The binder covered a mostly helical face of the EH domain of Increased rDNA silencing protein 4 from Yarrowia lipolytica, where nonpolar side chains lay between arginines on one side and an aspartate on the other.

The target sequence was: MSGENIGNDDVVVSDQNDAVHGYIVSRLWRRSRLPDERLSDIWELVDRCNDGTLDREGFLVGMWLVDQCLYGRKLPNKVDPRVWGSVGRL

The starting design, a 90-residue minibinder, was: EIELEMPSVALLEILMEELQENKDEEELFKPLIWYIEDRIRKIAKLGGSSSGSYSEELKELKQQIKEFIKKSKNEEIKEALMEFLEEVFD

Folding the sequences together gives this model.
Amino acid sequence: MSGENIGNDDVVVSDQNDAVHGYIVSRLWRRSRLPDERLSDIWELVDRCNDGTLDREGFLVGMWLVDQCLYGRKLPNKVDPRVWGSVGRL
Amino acid sequence: EIELEMPSVALLEILMEELQENKDEEELFKPLIWYIEDRIRKIAKLGGSSSGSYSEELKELKQQIKEFIKKSKNEEIKEALMEFLEEVFD
């Protein structure tokens, strides 16, 4: 009985990174001078990966939300599906 | 009114400033391209058949990209953006 034969780590690195690390996003968004609490709220509205990164669409909508806050507008409870559609697909 | 999805212009400046600090600049290049592409699409979508405001918004975006190229210390990013400008605007 030889259970020690399993040394094959099938590490297939095929990750196609359409993602940006959250710490980089956070540092970028802080340049807007919005409070960290506001930026955290924006993150929660657009974070669909739940892995510490934002995908392309999350990043773009997040940038739009940051800009909306800079113009003095309130953050929504949920991002309008039309906003997601405007940055999405293709 | 129905301008659901104008990408932030102010945040393009913030993106460019972050890239110039020579930190994780390569991780921000892809988000920069995503942002610029999305901006162009929205301008084209709004401009449709007109020449007036569509032309002015593209001119301003082109100018912002040109100014970033002048300021950038990263030659790879400069060349990529110059090629992008020629492909999209020329």
């Amino acid at each position: 009985m030889s259970g020690e034969n399993i040394g094959n780590d099938d590490v297939v690195v095929s990750d196609q990174n359409d993602a940006v690390h959250g710490y980089i996003v956070s540092r970028l968004w802080r340049r807007s001078r919005l409070p960290d609490e506001r930026l955290s709220d924006i993150w929660e509205l657009v974070d669909r990966c739940n892995d510490g990164t934002l995908d392309r669409e999350g990043f773009l909508v997040g940038m739009w939300l940051v800009d909306q806050c800079l113009y003095g507008r309130k953050l929504p409870n949920k991002v309008d599906p039309r906003v997601w559609g405007s940055v999405g697909r293709l | 009114e129905i301008e659901l999805e104008m990408p932030s212009v102010a945040l393009l400046e913030i993106l460019m400033e972050e890239l110039q600090e020579n930190k994780d600049e390569e991780e921000l290049f892809k988000p920069l391209i995503w942002y610029i592409e999305d901006r162009i699409r929205k301008i084209a979508k709004l401009g449709g058949s007109s020449s007036g405001s569509y032309s002015e918004e593209l001119k301003e975006l082109k100018q912002q990209i040109k100014e970033f190229i002048k300021k950038s210390k990263n030659e790879e990013i400069k060349e990529a953006l110059m090629e992008f400008l020629e492909e999209v605007f020329d």

The binder's first two helices lay across the target's I24, L28, F59, L60 and M63, while its acidic residues met the target's R27 and R31. All structures and effects on binding described here were predicted by computation, not measured. Each candidate carried several binder mutations and was compared with the baseline, the best design up to that point.

The first candidate, L11F, L15A, E21N and Y35H, was predicted to diminish binding. In the first helix, F11 traded the target's V66 for L28, A15 no longer reached that leucine, and N21 gave up the salt bridge to the target's R31. In the second, H35 only grazed the target's L60, where tyrosine had rested on both L60 and M63.

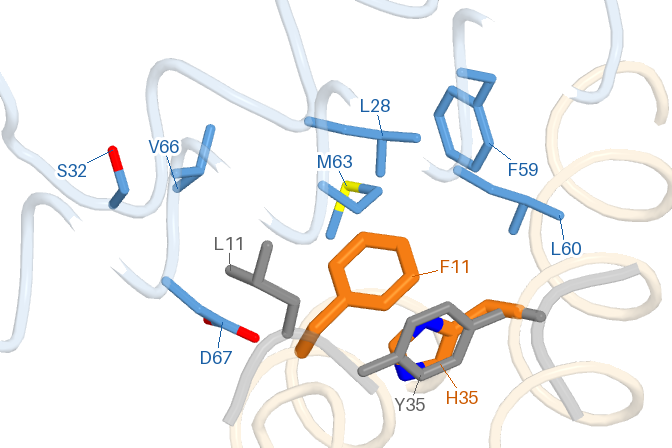
L11F and Y35H near the target's L28, L60, M63 and V66, with old side chains gray, new ones orange and target residues blue. Here and below, any dashes link polar atoms that lie close in one sampled model; the description keeps to bonds found in a majority of the models.

With E5F, L11Y, E17W and W34E, computed binding went down sharply, and no reliable pose emerged. The binder's W34 had spread over the target's D18, A19, R56 and F59, a surface that glutamate probably could not cover. Tryptophan at 17 also removed a charged partner of the target's R31.

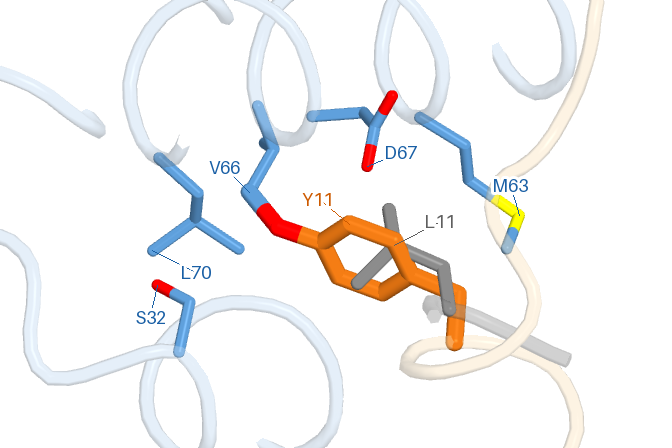
L11Y beside the target's M63, V66 and D67.

E5D, L11K, E27P and K30R came out far behind in the prediction, and the binder could not be placed with confidence. Lysine put a charge where leucine had met the target's M63 and V66, and proline may have disturbed the second helix where it touched the target's I24.

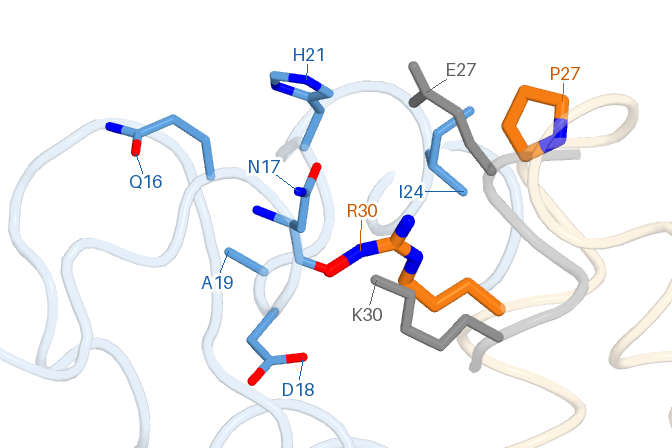
K30R and E27P near the target's N17 and I24.

Predicted affinity fell steeply for A10V, E21D and K42G. The binder's D21 kept the salt bridge to the target's R31, and position 10 made no lasting contact before or after. G42 lost the packing and backbone hydrogen bond with the target's S86. This seemed little for so large a drop, though glycine may also have weakened the second helix.

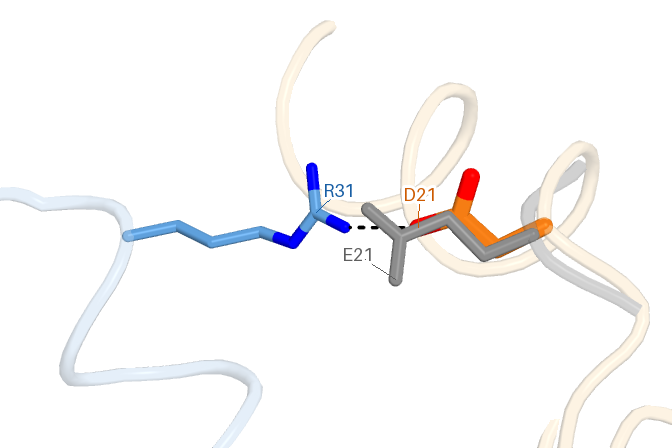
E21D beside the target's R31.

L11R, E18R, D38A and K42E were predicted to diminish binding greatly, leaving no dependable pose. The binder's E18 had formed salt bridges with the target's R27 and R31, so arginine there would be expected to turn attraction into repulsion. R11 meanwhile brought a charge to the target's nonpolar M63 and V66.

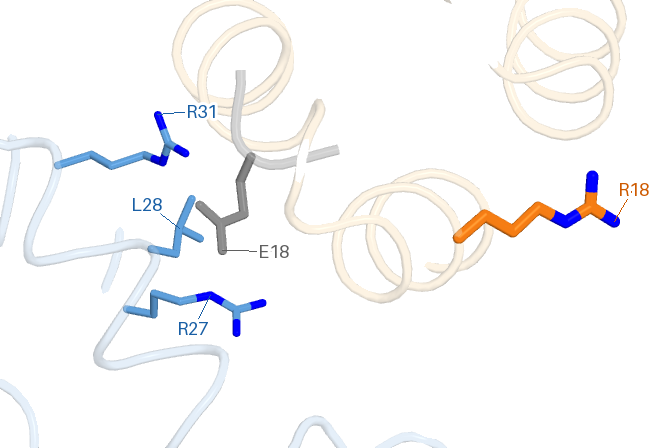
E18R, laid onto the baseline pose, with the target's R27, L28 and R31.

For L11E, D24Y, W34Y and Y35S, computed binding went far down and the pose was uncertain. Shrinking both aromatic residues of the second helix plausibly uncovered the target's F59, L60 and M63. The binder also lost its nonpolar side chain at 11 and the acid that had paired with the target's R27 from position 24.

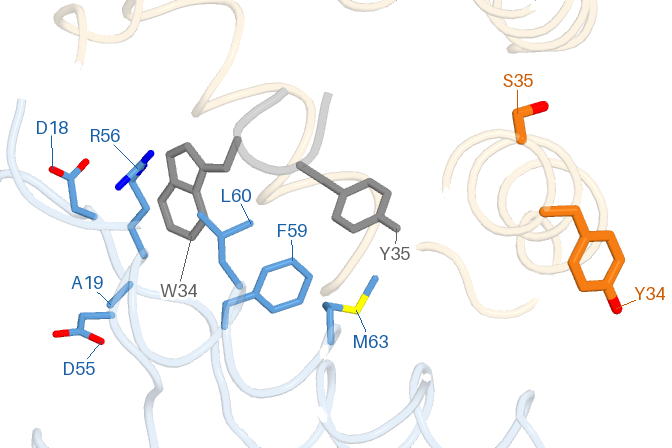
W34Y and Y35S, laid onto the baseline pose, with the target's R56, F59, L60 and M63.

The candidate with S8N, E18W, D24Y and E27M came out behind in the prediction. The binder's N8 added a hydrogen bond to the target's Y71, W18 extended its packing to the target's I24, and M27 stayed on that isoleucine. However, the salt bridges from binder positions 17, 18 and 24 disappeared, suggesting that extra packing did not make up for lost charge pairing.

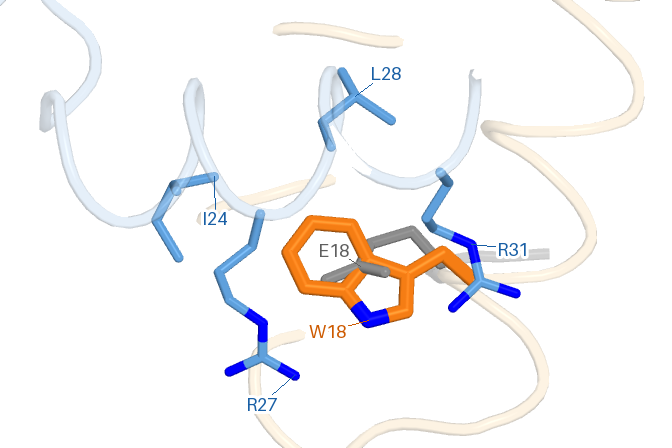
E18W against the target's I24, R27, L28 and R31.

E5D, I14F and P31E brought a large fall in predicted affinity, with no trustworthy placement. The binder's P31 had sat on the target's V20 and F59, probably a poor site for a carboxylate. A rigid ring at 14 may also have crowded the target's L28, R31 and S32, where isoleucine had fitted.

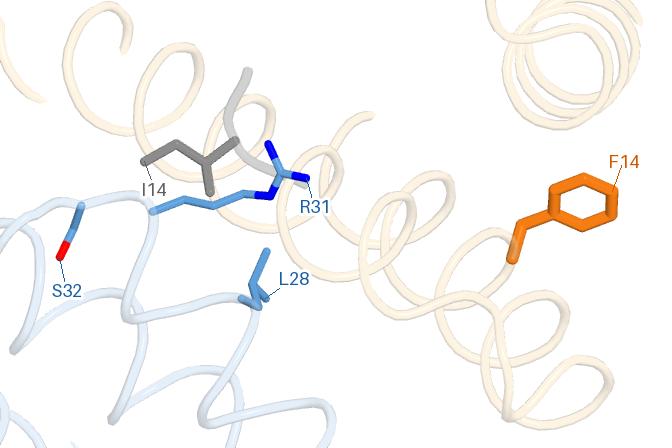
I14F, laid onto the baseline pose, with the target's L28, R31 and S32.

Computed binding went down with L4Q, E21W, K30T and D38L. The binder's L38 kept the target's L60 and reached V87, while Q4 remained peripheral. Against that gain, W21 lost the salt bridge to the target's R31, and T30 lost the hydrogen bond to the backbone of the target's N17.

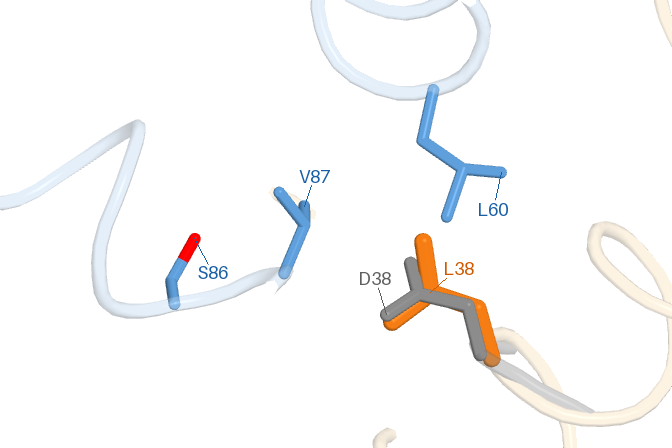
D38L near the target's L60 and V87.

L4M, P31K and Y35K were predicted to diminish binding severely, and no convincing complex formed. Both lysines replaced second-helix residues that had covered the target's V20, F59, L60 and M63, where burying charges was probably costly.

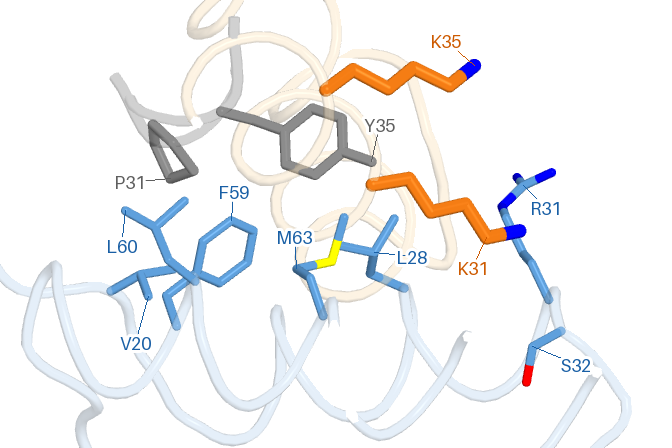
Y35K and P31K, laid onto the baseline pose, with the target's V20, F59, L60 and M63.

L4M, S8G and Y35F left predicted affinity about unchanged, and the baseline stood. The binder's M4 settled on the target's W64, V83 and S86, whereas G8 held the target's D67 only through a backbone hydrogen bond. F35 covered the target's L60 and M63 as tyrosine had, so the hydroxyl appeared dispensable.

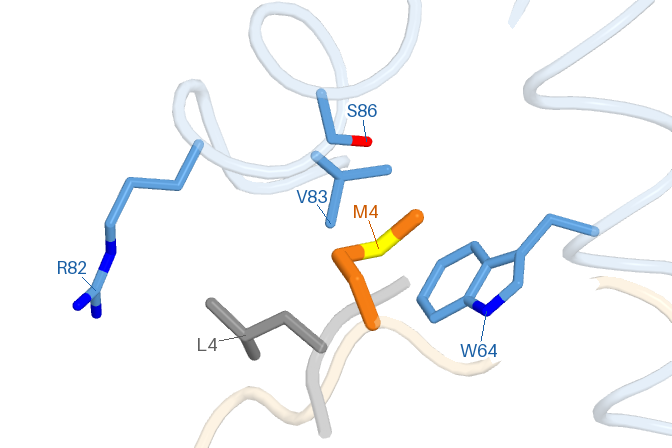
M4 of the L4M mutation against the target's W64, V83 and S86.

L11E, L15F, L28H and P31R finished far behind in the prediction, without a credible pose. All altered the binder's nonpolar face. Charges arrived at 11 and 31, and a polar histidine replaced the leucine that had rested on the target's I24, so the loss could not be assigned to one position.

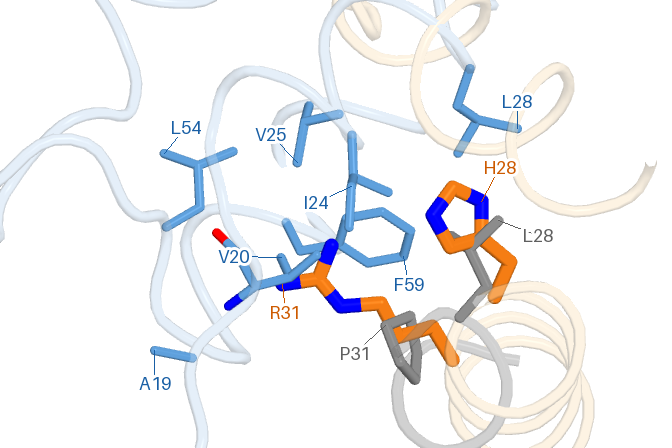
P31R and L28H, laid onto the baseline pose, with the target's V20, I24 and F59.

Computed binding held roughly level for E1N, L4F, L11T and L61A, which were not carried forward. The binder's T11 retained the target's M63 and V66 and added D67, suggesting that a small branched residue fitted there. F4 lay on the target's W64, but the binder's E17 lost its salt bridge to R31.

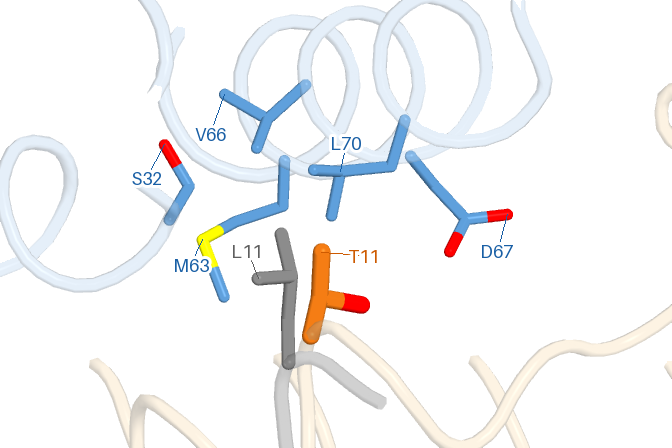
L11T near the target's M63, V66 and D67.

E5I, L11V, E27A and Y35F were predicted to boost binding and together became the new baseline. In the binder's N-terminal loop, I5 now touched the target's S86, and the unchanged P7 settled on the target's W64 and D67. V11 shifted toward D67, while A27 and F35 preserved their predecessors' contacts. A compact residue at 11 may have let the loop approach, although no mutation was tested alone.

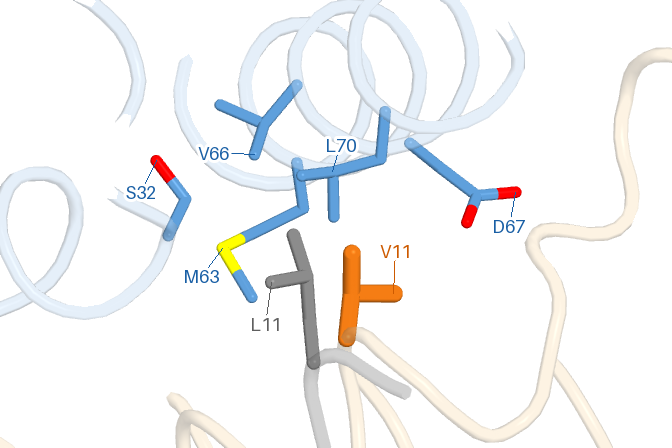
L11V near the target's M63, V66 and D67.

Predicted affinity fell with V11A, E21G, N22Q and K30P. The binder's A11 merely brushed the target's M63 and D67, and its loop lost packing on D67 and Y71, so alanine was perhaps too small. G21 dropped the salt bridge to the target's R31, Q22 the hydrogen bond to R27, and P30 the contact with N17.

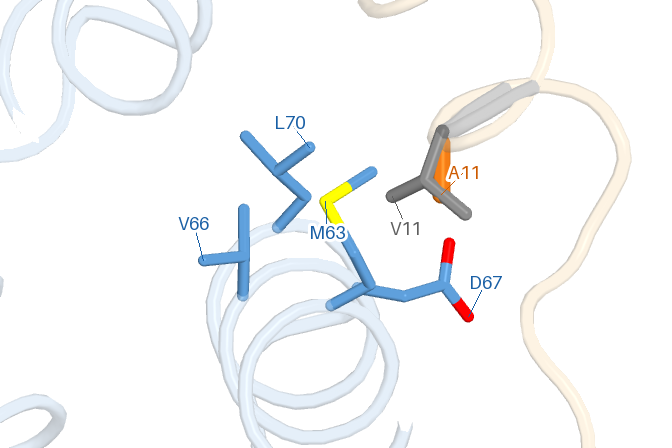
V11A beside the target's M63 and D67.

E1S, I14M and E56K came out ahead in the prediction and were all carried into the baseline. The binder's M14 kept the target's R31 and S32 and also reached L28 and V66, as a long, flexible side chain could. Binder positions 1 and 56 had no stable target contact, making methionine the likeliest contributor, though indirect effects remained possible.

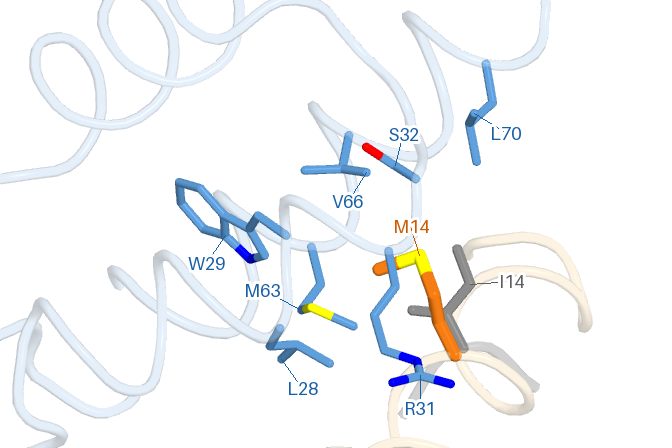
I14M among the target's L28, R31, S32 and V66.

With S8R, L15G, D24E and F35A, computed binding went down markedly. The binder's R8 gained a salt bridge to the target's D67, but I5 and P7 left the target's W64, and E24 no longer paired with R27. G15 and A35 withdrew most of their cover from the target's L28, F59, L60 and M63, which probably outweighed the new charge pair.

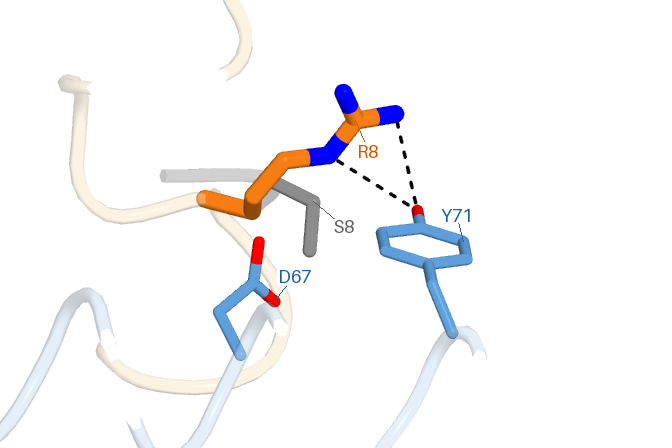
S8R beside the target's D67 and Y71.

The best design overall combined E1S, E5I, L11V, I14M, E27A, Y35F and E56K. It came out far ahead of the start in the prediction, with a confidently modelled interface.

Its sequence was: SIELIMPSVAVLEMLMEELQENKDEEALFKPLIWFIEDRIRKIAKLGGSSSGSYSKELKELKQQIKEFIKKSKNEEIKEALMEFLEEVFD

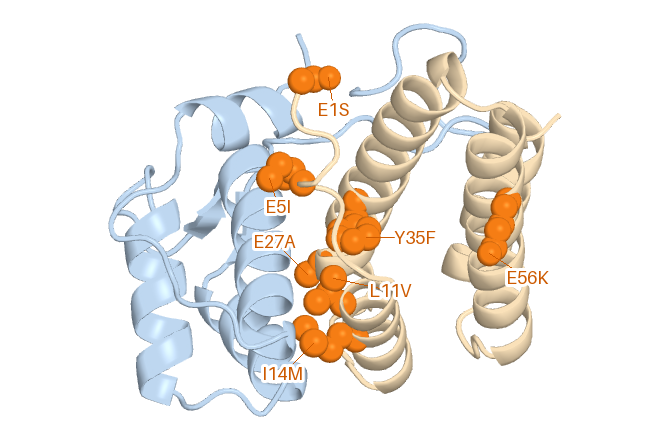
The final complex, with the target pale blue, the binder pale orange and side chains that differ from the start as orange spheres.

Taken together, the predictions favored a nonpolar binder face with an acidic edge. Binder L15, L28, P31, W34 and an aromatic residue at 35 covered the target's V20, I24, L28, F59, L60 and M63. Position 11 suited a compact, branched side chain such as valine, and position 14 a flexible methionine. Acids at 17, 18, 21 and 24 paired with the target's R27 and R31, while the binder's I5, P7 and S8 held the patch around the target's W64, D67 and Y71. Although mutations were always tested in groups, the predictions argued against charges at 11, 31 or 35, large rings at 11, stripping side chains from 15 or 35, and trading the acidic edge for bulk.